# Side-chain recognition between a nanobody and a bacterial macro domain

The starting design was a nanobody (VHH) that sat across strands of a bacterial macro domain-containing protein and reached onto a neighbouring helix and loops. All structures and outcomes here were predicted by a model, so experiments might show something different.

Target sequence: MKNIIYLNGSAVHPKTSDNKVIVHICNDEGRWGGGFVLAISKRWSKPEKQYREWIRSGKGKLGEIQFVPVEKDIVVVNMIAQKSFVSFINPVAVRYEALKKCLQQVSDSIKGNEVSVHMPRIGCGIAGGKWENVEPIIIETLCSNNIQVYVYDYTV

Starting nanobody: QVQLVESGGGLVQPGGSLRLSCAASGFTFSSYIMTWVRQAPGKGPEWIAVIFPDGGTDRTDSTKGRFTISRDNAKNTLYLQMTSLKPEDTALYYCAKGWVRPLKASYRGPGTQVTVSS

Backbone model:
């Protein structure tokens, strides 16, 4: 079982030498305009483009993931784990059950390989979630399968 | 137990085409990243192409535009379509379970020989 490694920096600049999976939460409405996705789009145009096409095609439902290769050793995973946006009637947009399904699919795709997972504090910013609810999901789905996870604190 | 069995190799003339297959069993094929690797005589393994569970792909520059990786998750089968074959493509071709780097393989089959010569 692995422990989560907390780093200062950005998940779009992963520091390890292995094959790397960058995960982040997407909404189910095709909106790509705030938070970590802006950092993704500054480095690579493909994740945003493929996400918009995915939603536009009538796909990309809660609990689904999309693999977008961006470098020979980096893939960005668009995870549909947010329902709409935070509002008065939807104060927590992240859906923890959908997030668990997304992360389990990531885990299944790479377990037993020399592959690490890199992420910001997913679900906690504009998605309205709490890290105390997200961290156990990461441990259960990824760390328990011997997958090394790096969480990046951008503001530190 | 994991099994990978490659087929479809053979002797072909330069400019020819072949389609390699890899039959997979002993794991949930549809959930895994899969890779084609080749090894020419006297050389180390060379990564050729990778395919992700949703069908996304990436490939090495040396086979750009000539080789296409694909998968049929219903049949638990990985494919490599090869066209415009050159003598330097002569190698043992094998599939591997996982996202393998060119110098490393986790699980692979025994391979299928491709020989390109006139």
């Amino acid at each position: 079982m692995k422990n989560i490694i907390y780093l200062n920096g950005s998940a779009v600049h992963p520091k390890t030498s292995d094959n790397k999976v960058i995960v982040h939460i997407c909404n189910d409405e095709g909106r790509w305009g705030g938070g970590f996705v802006l950092a993704i789009s500054k480095r690579w145009s493909k994740p945003e483009k493929q996400y918009r096409e995915w939603i536009r095609s009538g796909k990309g439902k809660l609990g689904e993931i999309q693999f977008v290769p961006v470098e020979k050793d980096i893939v960005v995973v668009n995870m549909i784990a947010q329902k709409s946006f935070v509002s008065f009637i939807n104060p927590v947009a992240v859906r923890y059950e959908a997030l668990k399904k997304c992360l389990q699919q990531v885990s299944d795709s790479i377990k037993g390989n020399e592959v690490s997972v890199h992420m910001p504090r997913i679900g906690c910013g504009i998605a309205g979630g709490k890290w105390e609810n997200v961290e156990p999901i990461i441990i259960e789905t990824l760390c328990s399968n011997n997958i090394q996870v790096y969480v990046y604190d951008y503001t530190v | 137990q994991v099994q990978l069995v490659e087929s479809g190799g053979g002797l072909v003339q330069p400019g020819g085409s072949l389609r390699l297959s890899c039959a997979a069993s002993g794991f949930t094929f549809s959930s895994y990243i899969m890779t084609w690797v080749r090894q020419a005589p006297g050389k180390g393994p060379e990564w050729i192409a990778v395919i992700f569970p949703d069908g996304g792909t990436d490939r090495t520059d040396s086979t750009k535009g000539r080789f296409t990786i694909s998968r049929d998750n219903a049949k638990n089968t990985l494919y490599l379509q090869m066209t415009s074959l050159k003598p330097e493509d002569t190698a043992l071709y094998y599939c591997a379970k996982g996202w393998v780097r060119p110098l490393k393989a986790s699980y692979r089959g025994p391979g299928t020989q491709v020989t390109v010569s006139s």

Numbering is sequential along each chain and follows no antibody scheme.

In the binder's CDR2 loop, Phe52 lay against the target's strand residues Phe67, Pro69 and Val75. Pro53 bridged target Phe67 and the helix residue Ser109, while Asp54 hydrogen-bonded to the Phe67 backbone. Ile33 of CDR1 also rested on Ser109.

In CDR3, Trp99 nestled among target Asn19, Lys20, Asp73, Ile74, Val75 and Val115, its backbone hydrogen-bonding to Asn19 and Asn113. Binder Arg101 leaned on Asn19, and Lys104 formed a salt bridge with target Glu114. Each variant was compared with the parent, meaning the best design up to that point.

## Trial 1: G56A

G56A, in CDR2, made the nanobody far more likely to bind, by the model. Glycine had made no lasting contact, whereas alanine reached target Phe67 and Pro69. Its methyl group probably extended the nonpolar surface that binder Phe52 already presented to this strand. The variant became the parent.

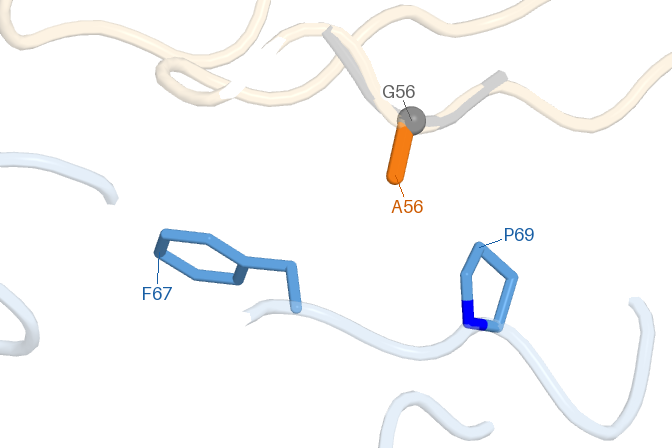
G56A beside target Phe67 and Pro69, with the old residue in gray, the new side chain in orange and target residues in blue. Dashes in these pictures mark polar contacts in a single prediction; the text follows the consensus of the predictions, so the two can differ.

## Trial 2: Y32D/G98E

With Y32D/G98E, predicted binding became far less likely. In CDR1, Tyr32 had rested on target Lys111, but aspartate only grazed Ser109. In CDR3, Glu98 scarcely met target Asn113, like the glycine before it. The binder also lost Ala56's contact with Pro69 and Trp99's backbone hydrogen bond to Asn113. Either new carboxylate could have disturbed the fit.

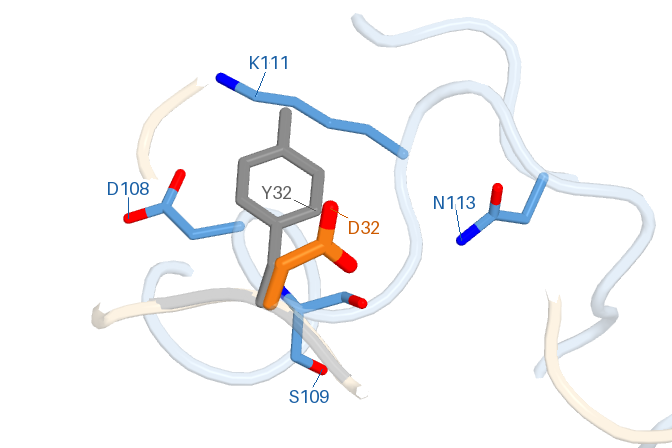
Y32D with target Asp108, Ser109, Lys111 and Asn113.

## Trial 3: W99S

The CDR3 substitution W99S left the design far less likely to bind in the model, which could no longer place it reliably. Tryptophan had spread its ring over a patch including target Ile74, Val75 and Val115. Serine was presumably too small and polar to cover those strand residues.

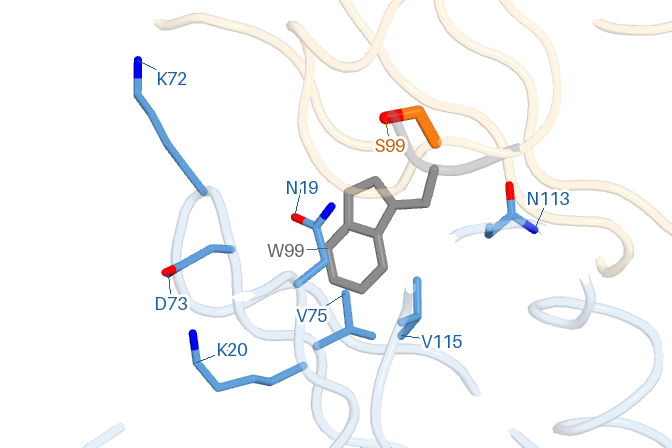
W99S among target Asn19, Lys20, Asp73, Val75 and Val115.

## Trial 4: G98Y/R101F

The model judged the CDR3 pair G98Y/R101F far less likely to bind. In the parent, Arg101 lay along target Lys72 and hydrogen-bonded to its backbone and to Asn19. A phenyl ring cannot supply such bonds, and tyrosine added bulk at binder position 98. No dependable complex emerged to show which mattered.

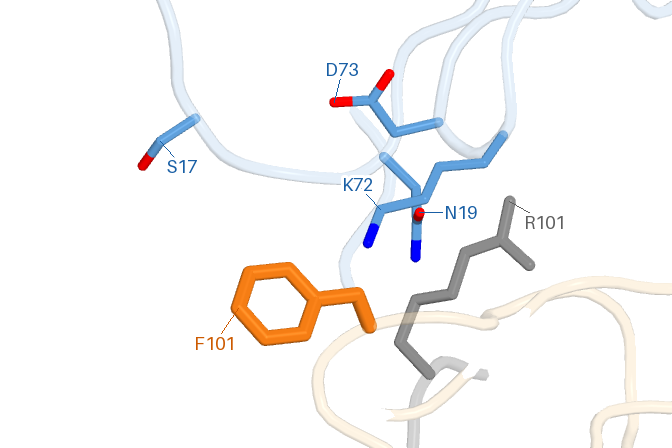
R101F near target Ser17, Asn19, Lys72 and Asp73.

## Trial 5: S31R/F52V/R101A

S31R/F52V/R101A, spanning all three CDRs, sharply lowered the predicted likelihood of binding. Ser31 had only brushed the target helix, whereas Phe52 had covered the Phe67 patch and Arg101 had bonded to target Asn19 and Lys72. Shortening those two side chains plausibly removed useful contacts, although the variant's placement was too uncertain to tell.

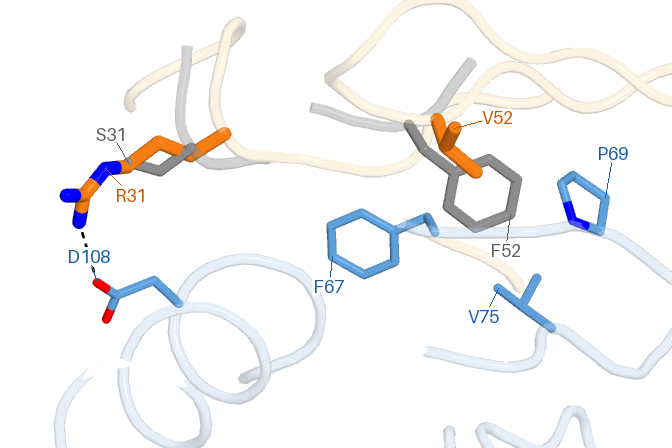
F52V and S31R with target Phe67, Pro69, Val75 and Asp108.

## Trial 6: F52I/P53Y/W99M

F52I/P53Y/W99M was far less likely to bind, by the model, and found no convincing position. It replaced the aromatic rings that met target Val75, along with the rigid proline between target Phe67 and Ser109. Shape matching may have suffered in both CDR2 and CDR3.

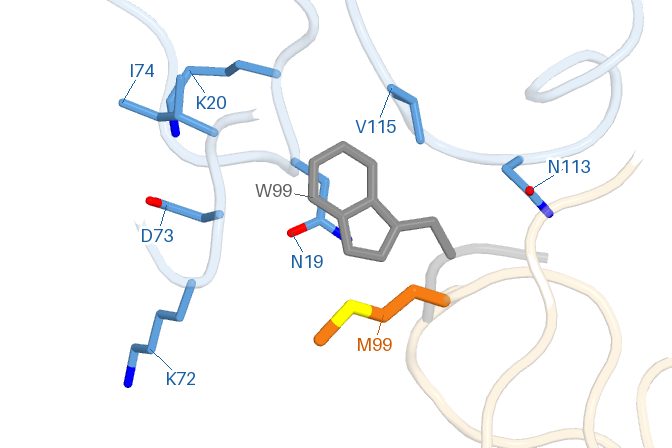
W99M, with the variant laid onto the parent's pose, near target Asn19, Lys20, Ile74 and Val115.

## Trial 7: Y32S/R101F/S106T

Y32S/R101F/S106T came out more likely to bind in the prediction. Ser32 gave up tyrosine's contact with target Lys111, and Phe101 merely skimmed target Asn19, without arginine's hydrogen bonds. In CDR3, Thr106 lost serine's faint touch on target Gly112. These contacts did not explain the gain, but the old side chains were evidently dispensable in this combination. All three substitutions joined G56A in the parent.

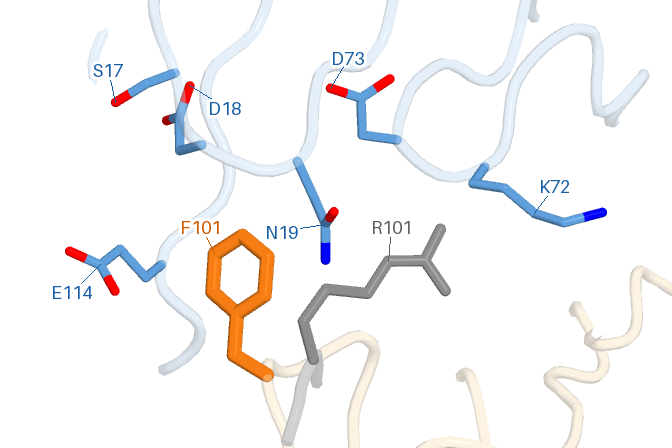
R101F with target Asp18, Asn19, Lys72, Asp73 and Glu114.

## Trial 8: W99F/V100M

For W99F/V100M, the model found binding less likely. Phe99 kept much of tryptophan's patch but lost target Lys20 and the backbone hydrogen bonds to Asn19 and Asn113. Met100 lay against target Lys72, whereas valine had met Asn113. Binder Lys97 gained a backbone bond to Asn113, but Ala56 left Pro69, and Lys72 lost its packing with binder Trp47 and its salt bridge with Asp58. Methionine may have crowded that lysine, though the smaller ring could also have contributed.

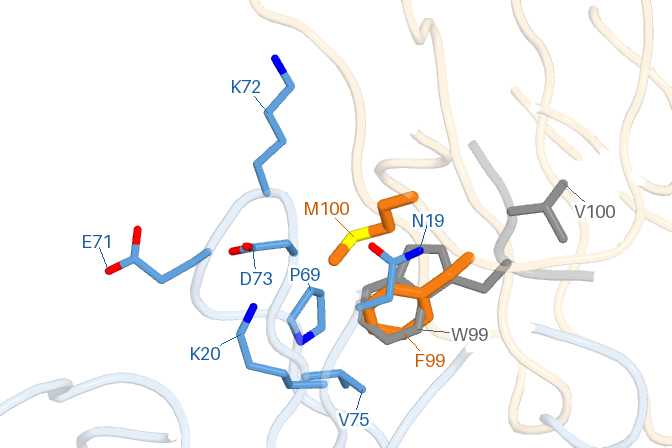
W99F and V100M among target Asn19, Lys20, Lys72, Asp73 and Val75.

## Trial 9: F52M/P53L/G98H

Binding was computed to be far less likely after F52M/P53L/G98H. Flexible chains replaced the CDR2 rings that had met target Phe67, and histidine replaced the glycine beside target Asn113. Either looser packing or a distorted CDR3 was possible, but the model offered no trustworthy arrangement to inspect.

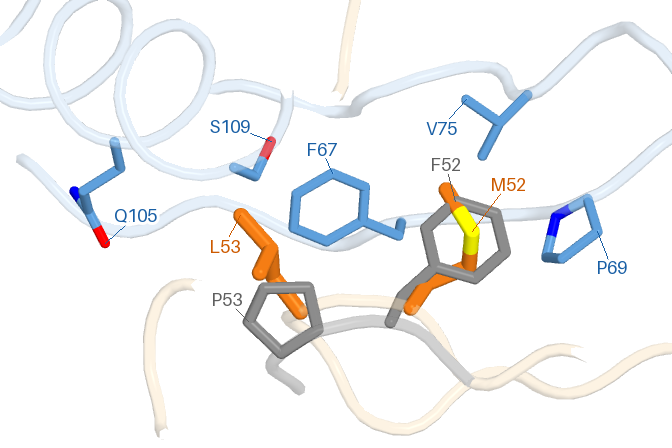
F52M and P53L, with the variant laid onto the parent's pose, beside target Phe67, Pro69, Val75 and Ser109.

## Trial 10: R59K

R59K, in CDR2, left the design about as likely to bind as before, by the model. Both arginine and lysine hydrogen-bonded to target Lys72 through their backbone, which probably explains why exchanging the positive side chain mattered little. The parent kept Arg59.

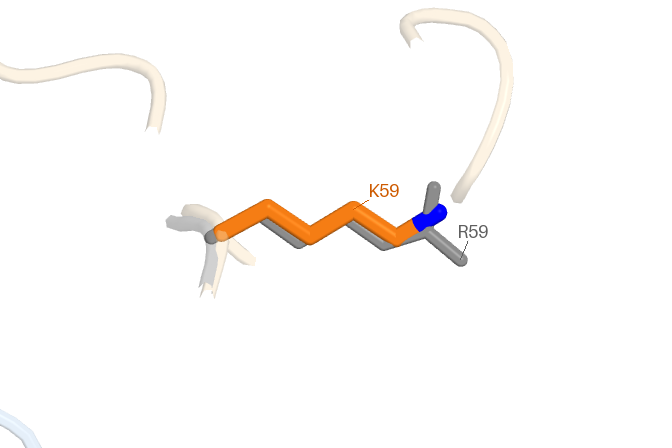
R59K, with no target residue close enough to be drawn.

## Trial 11: F52V/W99Y

The prediction made F52V/W99Y far less likely to bind and left its position unresolved. Valine offered less surface than phenylalanine to target Phe67, Pro69 and Val75, while tyrosine kept an aromatic ring at binder position 99. The loss of the CDR2 ring was a plausible cause, though it was not tested alone.

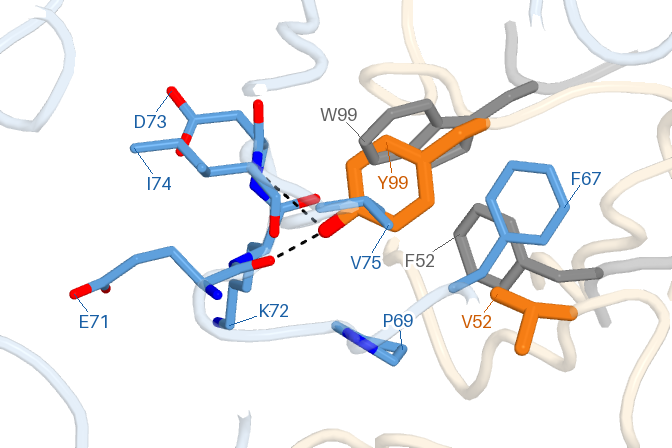
W99Y and F52V with target Phe67, Pro69, Lys72, Ile74 and Val75.

## Trial 12: D54Y/D58A/W99M

D54Y/D58A/W99M greatly reduced the modelled chance of binding. Tyr54 lost aspartate's hydrogen bond to the target's Phe67 backbone and hardly reached Ser109. Ala58 traded the salt bridge with target Lys72 for contact with Pro69, and Met99 retained only Asn19 and Val75 from tryptophan's patch. The nanobody shifted, and its Pro53, Ala56 and Arg59 also lost contacts, suggesting that several supports had weakened together.

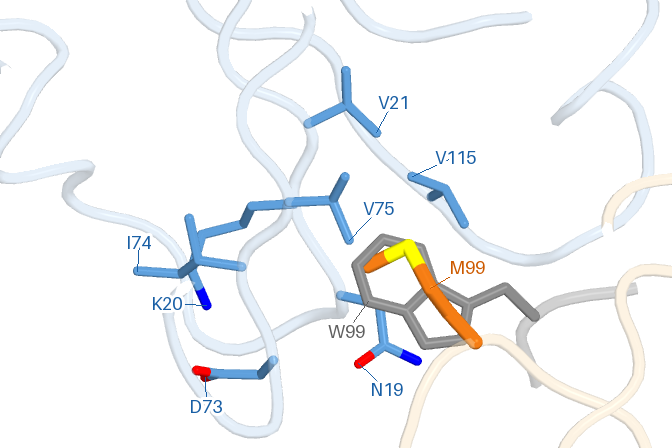
W99M among target Asn19, Lys20, Val21, Val75 and Val115.

## Trial 13: G98F

G98F alone made binding far less likely in the model. Like glycine, the ring made only glancing contact with target Asn113. Meanwhile, binder Asp58 and Arg59 lost their bonds to target Lys72, and Trp99 lost its backbone bond to Asn19. Glycine's small size or backbone freedom probably let CDR3 seat properly, consistent with the earlier variants carrying glutamate, tyrosine or histidine here.

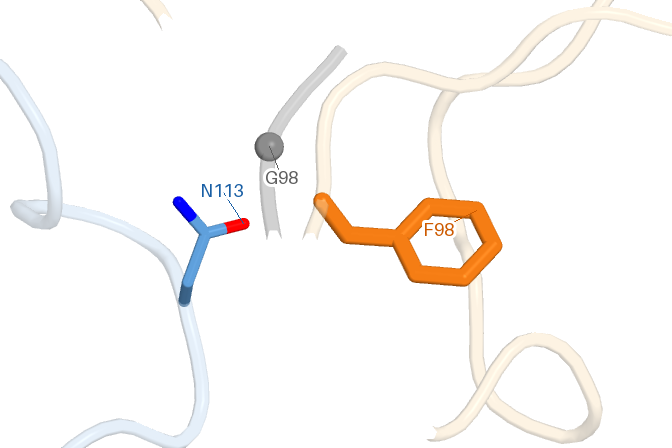
G98F beside target Asn113.

## Trial 14: D54I

By the model, the nanobody carrying D54I was far less likely to bind. Isoleucine lay against target Ile65 and Phe67 but could not replace aspartate's hydrogen bond to the strand backbone. Binder Ile33, Phe52 and Pro53 parted from target Ser109, Pro69 and Phe67, respectively. New contacts from Ile33 to target Asn113, and from Trp99 to target Val21 and the Lys72 backbone, did not compensate. Aspartate's directional bond apparently kept CDR2 aligned.

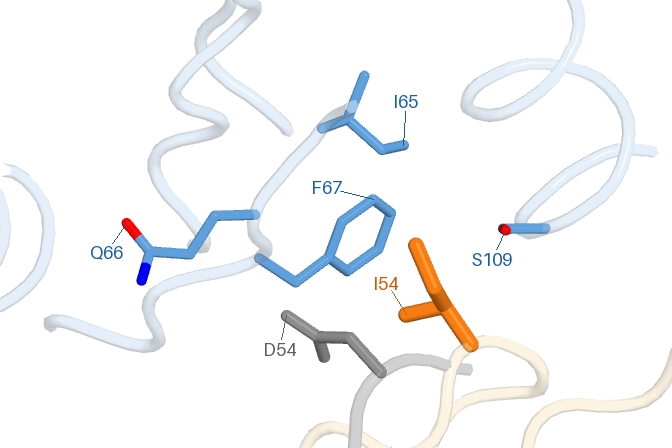
D54I with target Ile65, Gln66, Phe67 and Ser109.

## Trial 15: P53M/D54L/W99L

P53M/D54L/W99L was predicted to be far less likely to bind, and no reliable complex was obtained. It removed the proline and carboxylate that had engaged target Phe67, together with the broad ring over Val75 and Val115. Hydrophobic character alone seemed a poor replacement for their shapes and hydrogen bonding.

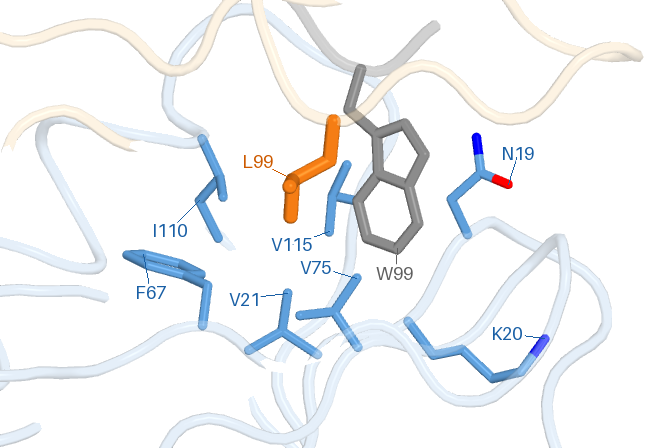
W99L near target Asn19, Val21, Val75, Ile110 and Val115.

## Trial 16: S31I/F52M

S31I/F52M lowered the computed likelihood of binding. Ile31 engaged the target helix more closely than serine had, touching Asp108 and bonding through its backbone to Ser109. Met52 kept phenylalanine's partners, target Phe67, Pro69 and Val75. However, binder Ile33 and Pro53 both left Ser109, so the new helix contacts may have come at the expense of existing ones.

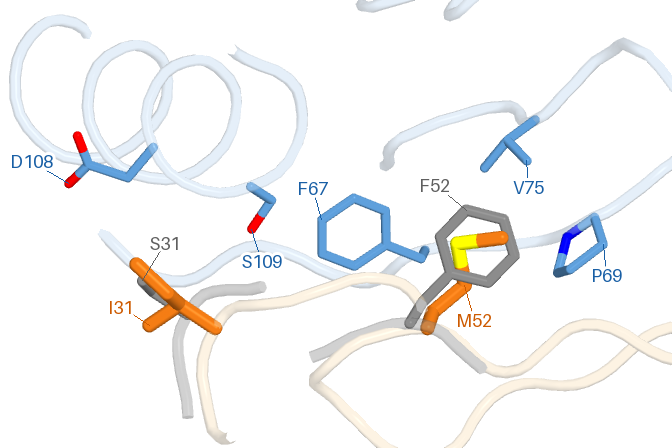
F52M and S31I with target Phe67, Pro69, Val75, Asp108 and Ser109.

## Trial 17: W99Y/L103G

The model rated W99Y/L103G more likely to bind. Tyr99 stayed against target Asn19, Asp73, Val75 and Val115 and kept the backbone bond to Asn19. It gave up packing with Lys20 and Ile74 but hydrogen-bonded to the backbones of Lys72 and Ile74. Binder Lys97 took over the bond to target Asn113, while Ala56 left Pro69 and Lys104 lost its salt bridge with Glu114.

A ring tipped with a hydroxyl plausibly suited this nonpolar patch edged by backbone groups. Neither leucine nor glycine at binder position 103 held a lasting contact, but glycine could have eased the bend of CDR3, so the credit could not be divided. Both substitutions were carried forward.

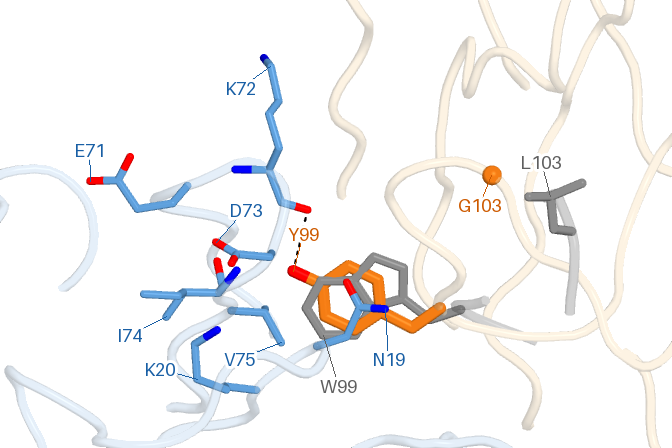
W99Y and L103G with target Asn19, Lys72, Asp73, Ile74 and Val75.

## Trial 18: F52R/D54S

After F52R/D54S, the design was far less likely to bind, by the model. Arg52 left the target's Phe67 patch to lie against Ile65 and bond to its backbone, while Ser54 held no lasting contact. The nanobody adopted a different orientation, perhaps because a charged chain suited the nonpolar patch poorly and aspartate's bond to Phe67 was gone.

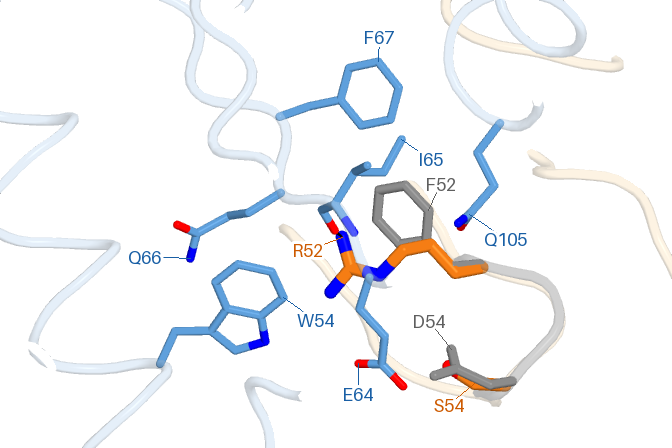
F52R and D54S, with the parent laid onto the new pose, near target Glu64, Ile65, Gln66 and Phe67.

## The resulting design: Y32S/G56A/W99Y/R101F/L103G/S106T

The best design was the variant from trial 17. By the model, it was far more likely to bind than the starting nanobody, and its interface was predicted with confidence.

Final nanobody: QVQLVESGGGLVQPGGSLRLSCAASGFTFSSSIMTWVRQAPGKGPEWIAVIFPDGATDRTDSTKGRFTISRDNAKNTLYLQMTSLKPEDTALYYCAKGYVFPGKATYRGPGTQVTVSS

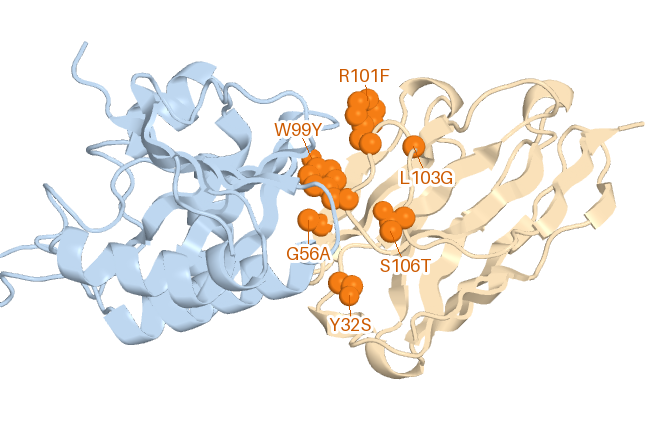
The whole final complex, with the target in pale blue, the binder in pale orange and side chains that differ from the start as orange spheres.

## What the predictions favored

Over the target's Phe67, Pro69 and Val75, the predictions favored compact nonpolar packing from binder Phe52, Pro53 and Ala56, with Asp54 bonding to the strand backbone and Ile33 resting on the nearby helix. Single substitutions supported alanine at 56 and aspartate at 54; the case for Phe52 and Pro53 came only from combinations.

Between target Asn19, Val75 and Val115, they favored an aromatic residue at binder position 99, either tryptophan or, together with Gly103, a hydrogen-bonding tyrosine. Around target Lys72, the best design combined salt bridges from Asp58 and framework Asp61, a backbone bond from Arg59, and packing from framework Trp47 and Phe101, whose backbone also bonded to target Asn19.

The predictions argued against bulk in place of binder Gly98, small or aliphatic residues at 99, and loss of the carboxylate at 54 or the rings at 52 and 53. Added contacts were of little predicted value when they unseated this core.